# Mutating a minibinder against CopZ

The target was the copper resistance protein CopZ from Sphingomonadaceae.

Target sequence: MIRTLNLVVAGLTLALLAGCQPPAQLLVEKAYVQLSPVKDSPSVLYFTVRGGPKDTVLRSISSPSILRLEMHETVEENGMSMMRPLASAPVPTRGKVEFEPGGKHVMVWGVDPGAQKKGSAEFVFSFSTGEKIVADAAIRAIKPGGEAAGGMAH

Starting binder sequence: DEKEEFIEKIIEELAEQFPDFDPEMREAARIVLRYRLNGRDNKEAERAAKKALKYLRRKDPELHTFVLSYAEHAEELLRRMEEEEEQ

Backbone model:
């Protein structure tokens, strides 16, 4: 009885250790577009990239619902905040690269009105290793009347 | 003048969409936009813009990103506004 319990516990522990690490998979998650409140100005796309089994580089982003996209990074030079273009973003194996407010981001021009009414837009993320990842980005208005817009469906 | 009018249009549109855009944050945004349009060679204006950007980044990083974007494109946005008025 005690020996049988120890074997089951040891087997469970080994299975948990073997199964606790998810397979390394290149992913794009938590994508959203924050609409600009100023007419004719660019909106901003944010997202997270999770690195897969190999090092790669995010080379480009496209969308049928967006006229133009540019990757940028907020930096500080001599105490002054500035935006600098990013040609690409390295993604280490199993790494996590965040595009978030105050850091890396994508300026997007011409967000399609139909996508705005739908509340989402499809983006294609192209990597140096040949992967193309499709992700839907929620389209968020600037905090009109609080966080009730869009809800927490996810 | 036209630069100040443009700045106030941006502030008003931000205020309609950002309910937490209080008078201190509005003034910080004005300082940054004025520096970009008028005061680049003024050390005091530069110092004020640095402080205003740091303040905005601490209070609301999304708002900070938009203000920085508008400041970087201010001359082009102003030019587009003037061209639309001529049509």
């Amino acid at each position: 009885m005690i020996r049988t319990l120890n074997l089951v516990v040891a087997g469970l522990t080994l299975a948990l250790l073997a199964g606790c690490q998810p397979p390394a998979q290149l992913l794009v998650e938590k994508a959203y577009v924050q609409l600009s409140p100023v007419k004719d100005s660019p909106s901003v796309l944010y997202f997270t990239v999770r690195g897969g089994p190999k090092d790669t580089v995010l080379r480009s982003i496209s969308s049928p619902s967006i006229l133009r996209l540019e990757m940028h990074e907020t930096v500080e030079e001599n105490g002054m905040s500035m935006m600098r273009p990013l040609a690409s973003a390295p993604v280490p194996t199993r790494g996590k690269v965040e595009f978030e407010p105050g850091g890396k981001h994508v300026m997007v021009w011409g967000v399609d009105p139909g996508a705005q009414k739908k509340g989402s837009a499809e983006f294609v993320f192209s990597f140096s290793t040949g992967e193309k990842i499709v992700a839907d980005a929620a389209i968020r208005a600037i905090k009109p009347g609080g966080e009730a817009a869009g809800g927490m469906a996810h | 003048d036209e630069k100040e009018e443009f700045i106030e249009k941006i502030i008003e549109e931000l205020a309609e969409q950002f309910p937490d855009f209080d008078p201190e944050m509005r003034e910080a945004a004005r300082i940054v936009l004025r520096y970009r349009l008028n005061g680049r060679d003024n050390k005091e204006a530069e110092r004020a813009a640095k402080k205003a950007l740091k303040y905005l980044r601490r209070k609301d990083p999304e708002l900070h990103t938009f203000v920085l974007s508008y400041a970087e494109h201010a001359e082009e946005l102003l030019r587009r506004m003037e061209e639309e008025e001529e049509q």

All structures and binding effects described here were computed rather than measured.

## 1. L14V+E84D

L14V+E84D was predicted to enhance affinity over the starting design, and this mutant became the baseline. In the binder's first helix, L14 had only grazed target P37, whereas V14 packed against it. In helix 4, D84 stayed near the like charge of target D40 but gained a salt bridge to target K39. The backbone of binder Q17 also formed a hydrogen bond with that of target K143. Either mutation, or both, could have supplied the gain.

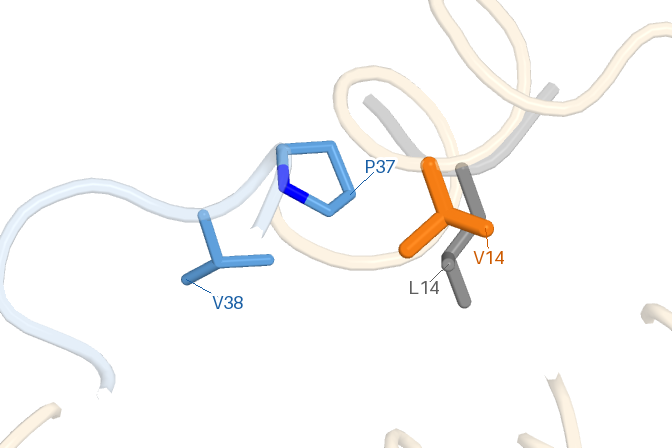
L14V near target P37 and V38, with the old side chain gray, the new one orange and target residues blue. The close-ups each come from a single predicted structure, whose polar contacts are dashed; a bond that most other predictions lack is treated as absent in the text.

## 2. K50M+K54Y

Predicted affinity for K50M+K54Y was essentially unaltered, so the baseline stood. In helix 3, methionine kept the lysine's packing against target G79 and M80 but gave up its hydrogen bond to the backbone of target N78. Binder position 54 only brushed the target with either residue. This suggested that the hydrogen bond was dispensable.

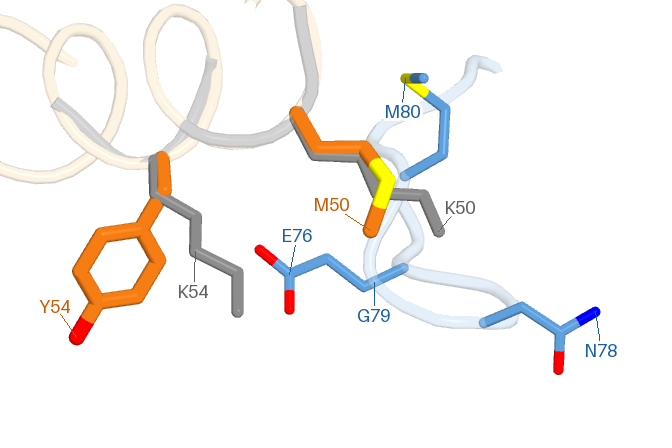
K50M+K54Y beside target E76, N78, G79 and M80.

## 3. E72R

With E72R, the binder's engagement was expected to be impaired, and the mutation was dropped. In helix 4, E72 had scarcely reached target M83. Arginine formed a salt bridge with target E70 and lay against target H72 and M107. However, binder E62 and F66 both lost contact with target Q34, and F66 also left target V44. The new contacts may have cost more valuable packing further along the helix.

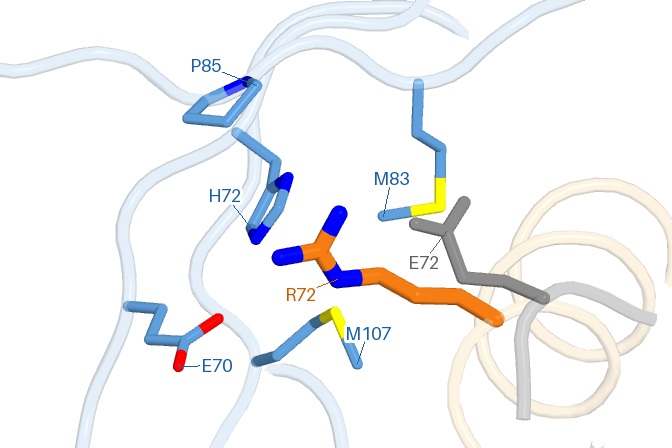
E72R with target E70, H72, M83 and M107.

## 4. Q17A

The Q17A mutant gained predicted affinity and became the baseline. At the end of helix 1, alanine retained both the packing against target P37 and the backbone hydrogen bond to target K143, so neither required a long side chain. Elsewhere, binder P19 met target I142, binder K54 formed a salt bridge with target E76, and binder T65 reached target M83. A small, helix-favoring residue may have let the surfaces settle together.

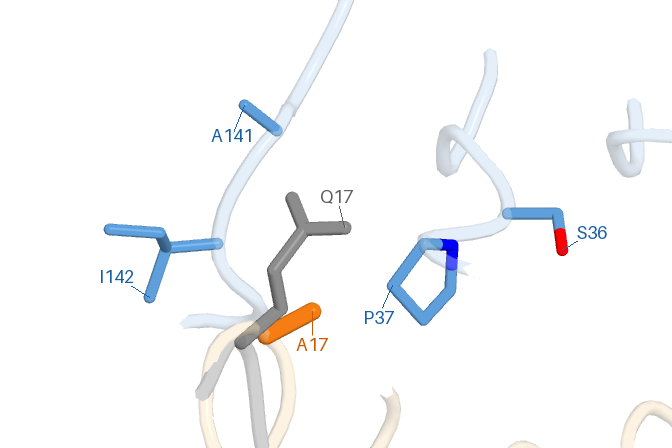
Q17A near target S36, P37, A141 and I142.

## 5. T65D

For T65D, modelled binding persisted about unchanged, and the baseline kept threonine. In helix 4, T65 had rested against target M83 and H105. Aspartate instead touched target P101 and hydrogen-bonded to target Y46 and the backbone of G102. The polar contacts apparently made up for the lost packing without surpassing it.

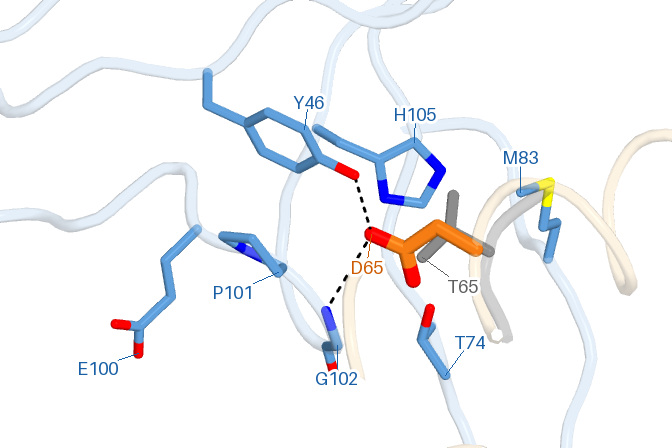
T65D among target Y46, M83, P101, G102 and H105.

## 6. F18V+F66Y

F18V+F66Y was computed to reduce affinity greatly and was discarded. In helix 4, F66 had nestled among target Q34, L35, S36, S43 and V44. Tyrosine kept part of that packing and hydrogen-bonded to the backbones of target Q34 and L35. Binder loop residue 18 switched from target K143 to I142, while binder A17 lost its backbone bond to K143 and binder P19 left I142. The cost of burying a hydroxyl, the rearranged loop, or both could have explained the loss.

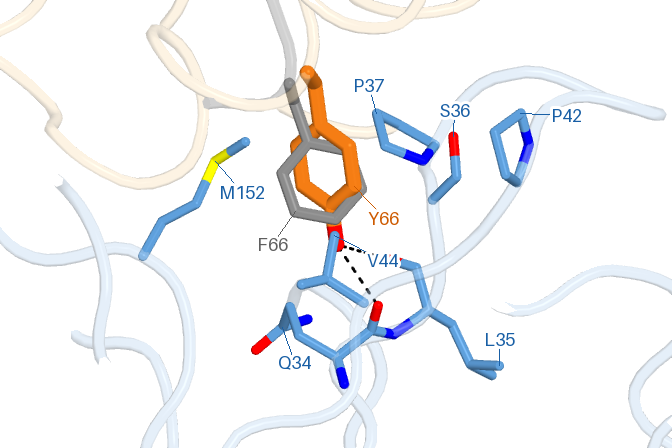
F66Y among target Q34, L35, S36, P37 and V44.

## 7. A15G

Computed affinity for A15G was about the same, and the baseline was retained. Neither residue at this helix 1 position made a lasting target contact. Glycine tends to destabilize helices, but no clear penalty appeared here.

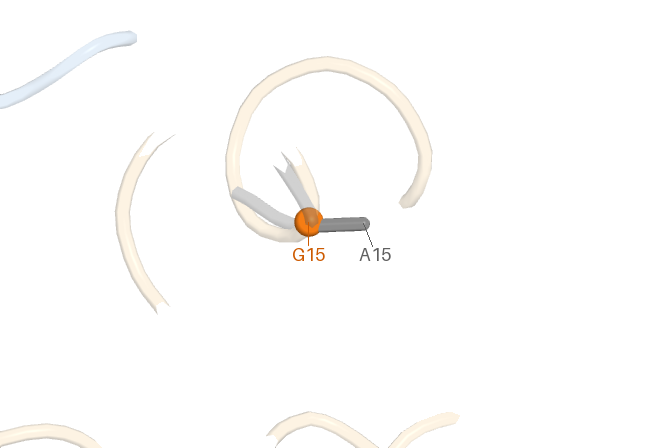
A15G, with no target residue close enough to be drawn.

## 8. D20W+D84M

When the binder took on D20W+D84M, its predicted engagement weakened, so the pair was set aside. Binder loop residue D20 had lain against target G145 and hydrogen-bonded to the backbone of G146, whereas bulky tryptophan merely skimmed target K143. In helix 4, uncharged M84 could not keep the salt bridge to target K39. The backbone bond between binder A17 and target K143 also disappeared. Lost polar contacts were a plausible cause, though the two mutations' shares could not be separated.

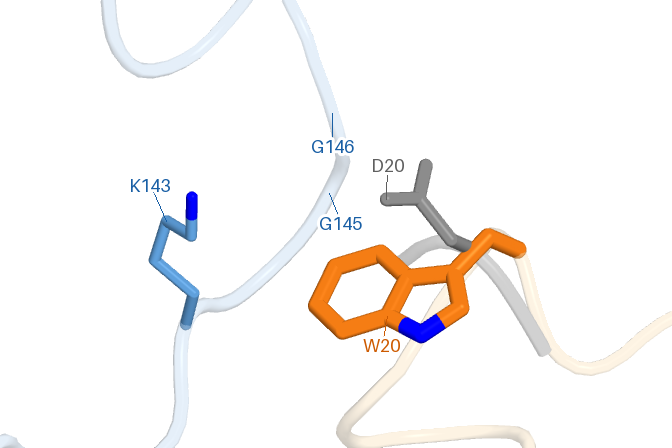
D20W beside target K143, G145 and G146.

## 9. I10L

The I10L mutant roughly kept its predicted affinity and did not replace the baseline. Both isomers packed from helix 1 against target V38, suggesting that this hydrophobic contact tolerated either branching pattern.

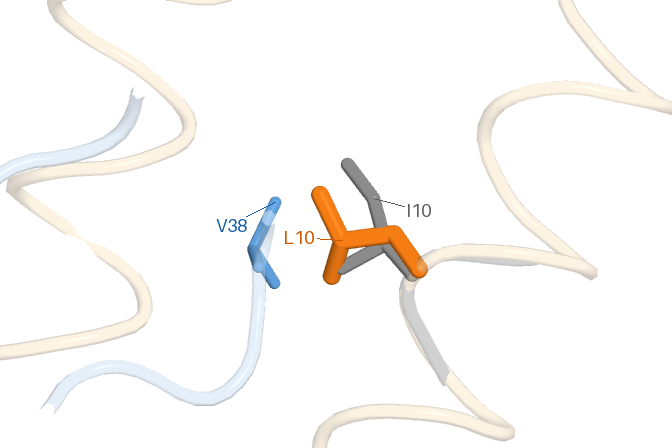
I10L next to target V38.

## 10. Y70I

For Y70I, modelled binding deteriorated, and tyrosine stayed. From helix 4, Y70 had hydrogen-bonded to target S36 and packed against V38 and S41. Isoleucine, shorter and lacking a hydroxyl, retained only the V38 contact. Binder P19 and D20 also lost packing against target I142 and G145, respectively. The site seemed to favor a ring with a polar tip over plain hydrophobic bulk.

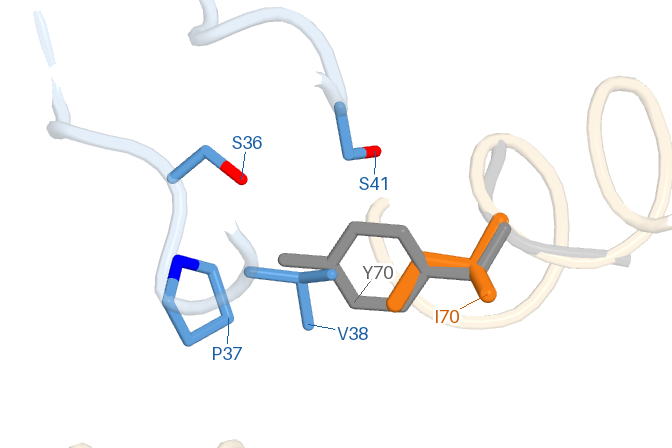
Y70I with target S36, P37, V38 and S41.

## 11. A17V+D60L

A17V+D60L was a strongly affinity-reducing change in the predictions and was not carried forward. Binder V17 still touched target P37 but lost the backbone bond to target K143. In the loop before helix 4, D60 had formed a salt bridge with that same lysine, whereas leucine found no stable partner. Loosening K143 from both sides probably mattered, and valine's branched side chain may have suited the helix end poorly. Neither mutation was tested alone.

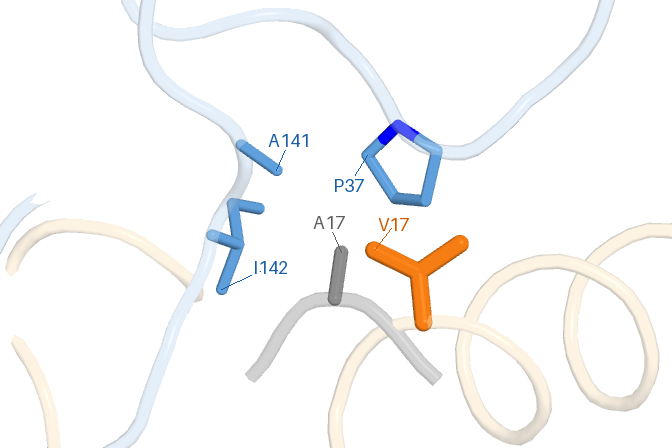
A17V near target P37, A141 and I142.

## 12. E62Y+F66N

Predicted affinity for E62Y+F66N was compromised, leaving the baseline in place. In helix 4, Y62 gained a hydrogen bond to target Y32 and still contacted target Y46 and P101, but it lacked glutamate's salt bridge to target R140. Small, polar N66 hardly reached target V44 and gave up phenylalanine's broad packing. The binder also shifted on the target. Losing the charge, the ring at position 66, or both may have unseated it.

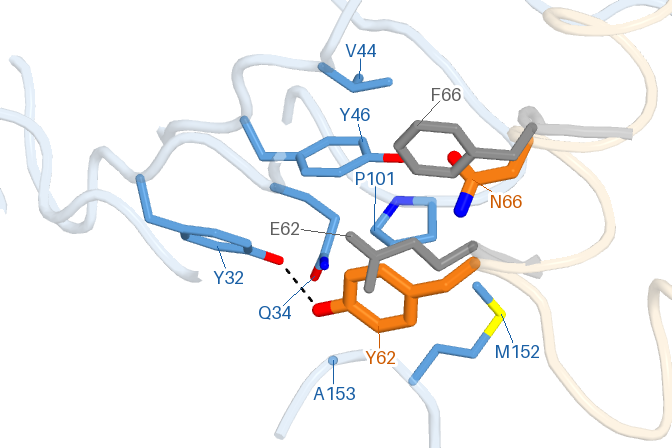
E62Y+F66N with target Y32, Q34, V44, Y46 and P101.

## 13. L68I

With L68I, engagement was expected to be preserved, and the baseline did not change. Both side chains packed from helix 4 against target S81, M82 and M83. This methionine-rich strand appeared to accept either aliphatic shape.

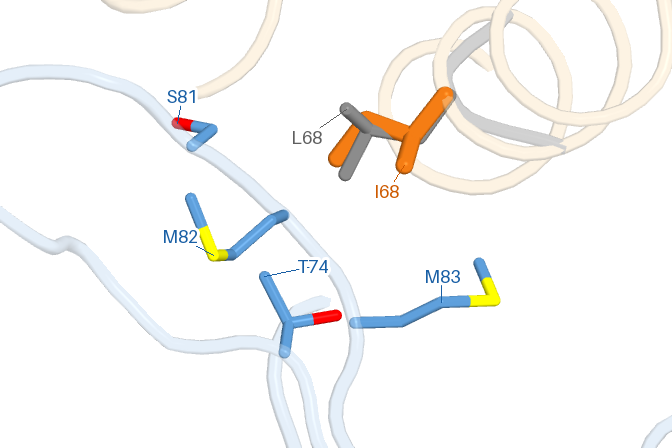
L68I beside target T74, S81, M82 and M83.

## 14. E16D

The E16D mutant held about the same computed affinity and was not adopted. Either acidic residue in helix 1 made only glancing contact with target I142, so shortening the side chain presumably disturbed little.

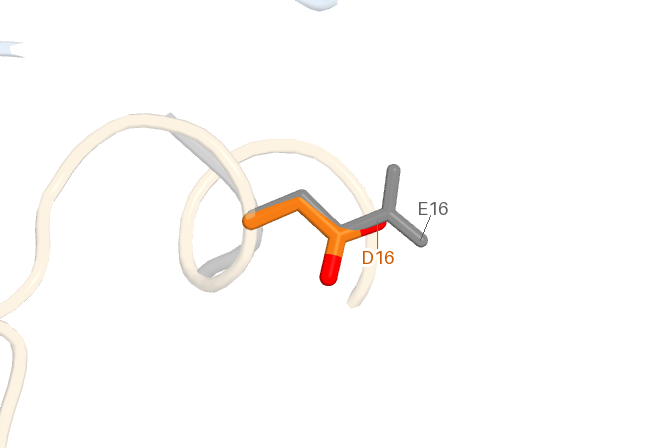
E16D, with no target residue near enough to be shown.

## 15. E62Q+L77M

For E62Q+L77M, predicted binding worsened, and the baseline stood. In helix 4, Q62 kept contact with target Q34 and hydrogen-bonded to Y46, but the neutral amide lost the salt bridge to target R140 and the packing against P101 and K143. Binder M77 retained leucine's contact with target S41 but not D40. Binder A17 also lost its backbone bond to target K143. As with E62Y, the result hinted that the charge at position 62 mattered, although a second mutation was present each time.

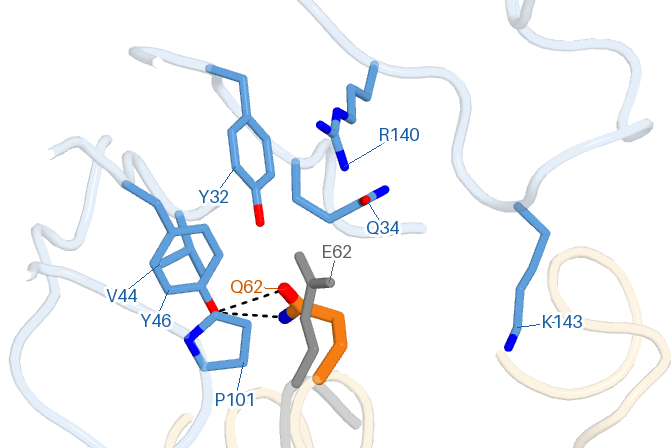
E62Q among target Q34, Y46, P101, R140 and K143.

## The final design and what the target favored

The best design carried L14V+Q17A+E84D and was predicted to bind far better than the start, with a confidently modelled interface.

Final binder sequence: DEKEEFIEKIIEEVAEAFPDFDPEMREAARIVLRYRLNGRDNKEAERAAKKALKYLRRKDPELHTFVLSYAEHAEELLRRMEEDEEQ

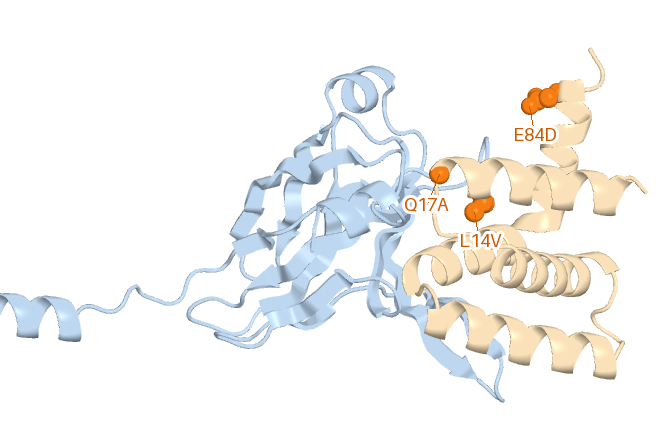
The whole final complex, with the target pale blue, the binder pale orange and the side chains changed by L14V+Q17A+E84D as orange spheres.

The predictions favored an interface built largely on binder helix 4. It placed phenylalanine at position 66 against the target patch around Q34 and V44, and tyrosine at 70 within hydrogen-bonding reach of target S36. Around these, the best design had acidic residues at 60, 62 and 84, paired with target K143, R140 and K39, and aspartate at 20 for the backbone of target G146. Among these positions, only 70 was tested alone.

In helix 1, the predictions favored a small alanine at 17, with its backbone bonded to target K143. Valine at 14, against target P37, was part of a favorable pair. Either leucine or isoleucine served at binder positions 10 and 68, and the mutations tried at 15, 16, 50, 54 and 65 made little difference.

The mutants to avoid, by these predictions, were those that replaced binder F66 or Y70, removed the acidic partners above, or broke the backbone bond to target K143. Extra salt bridges or hydrogen bonds were no assurance of better predicted binding when established contacts were lost along the way.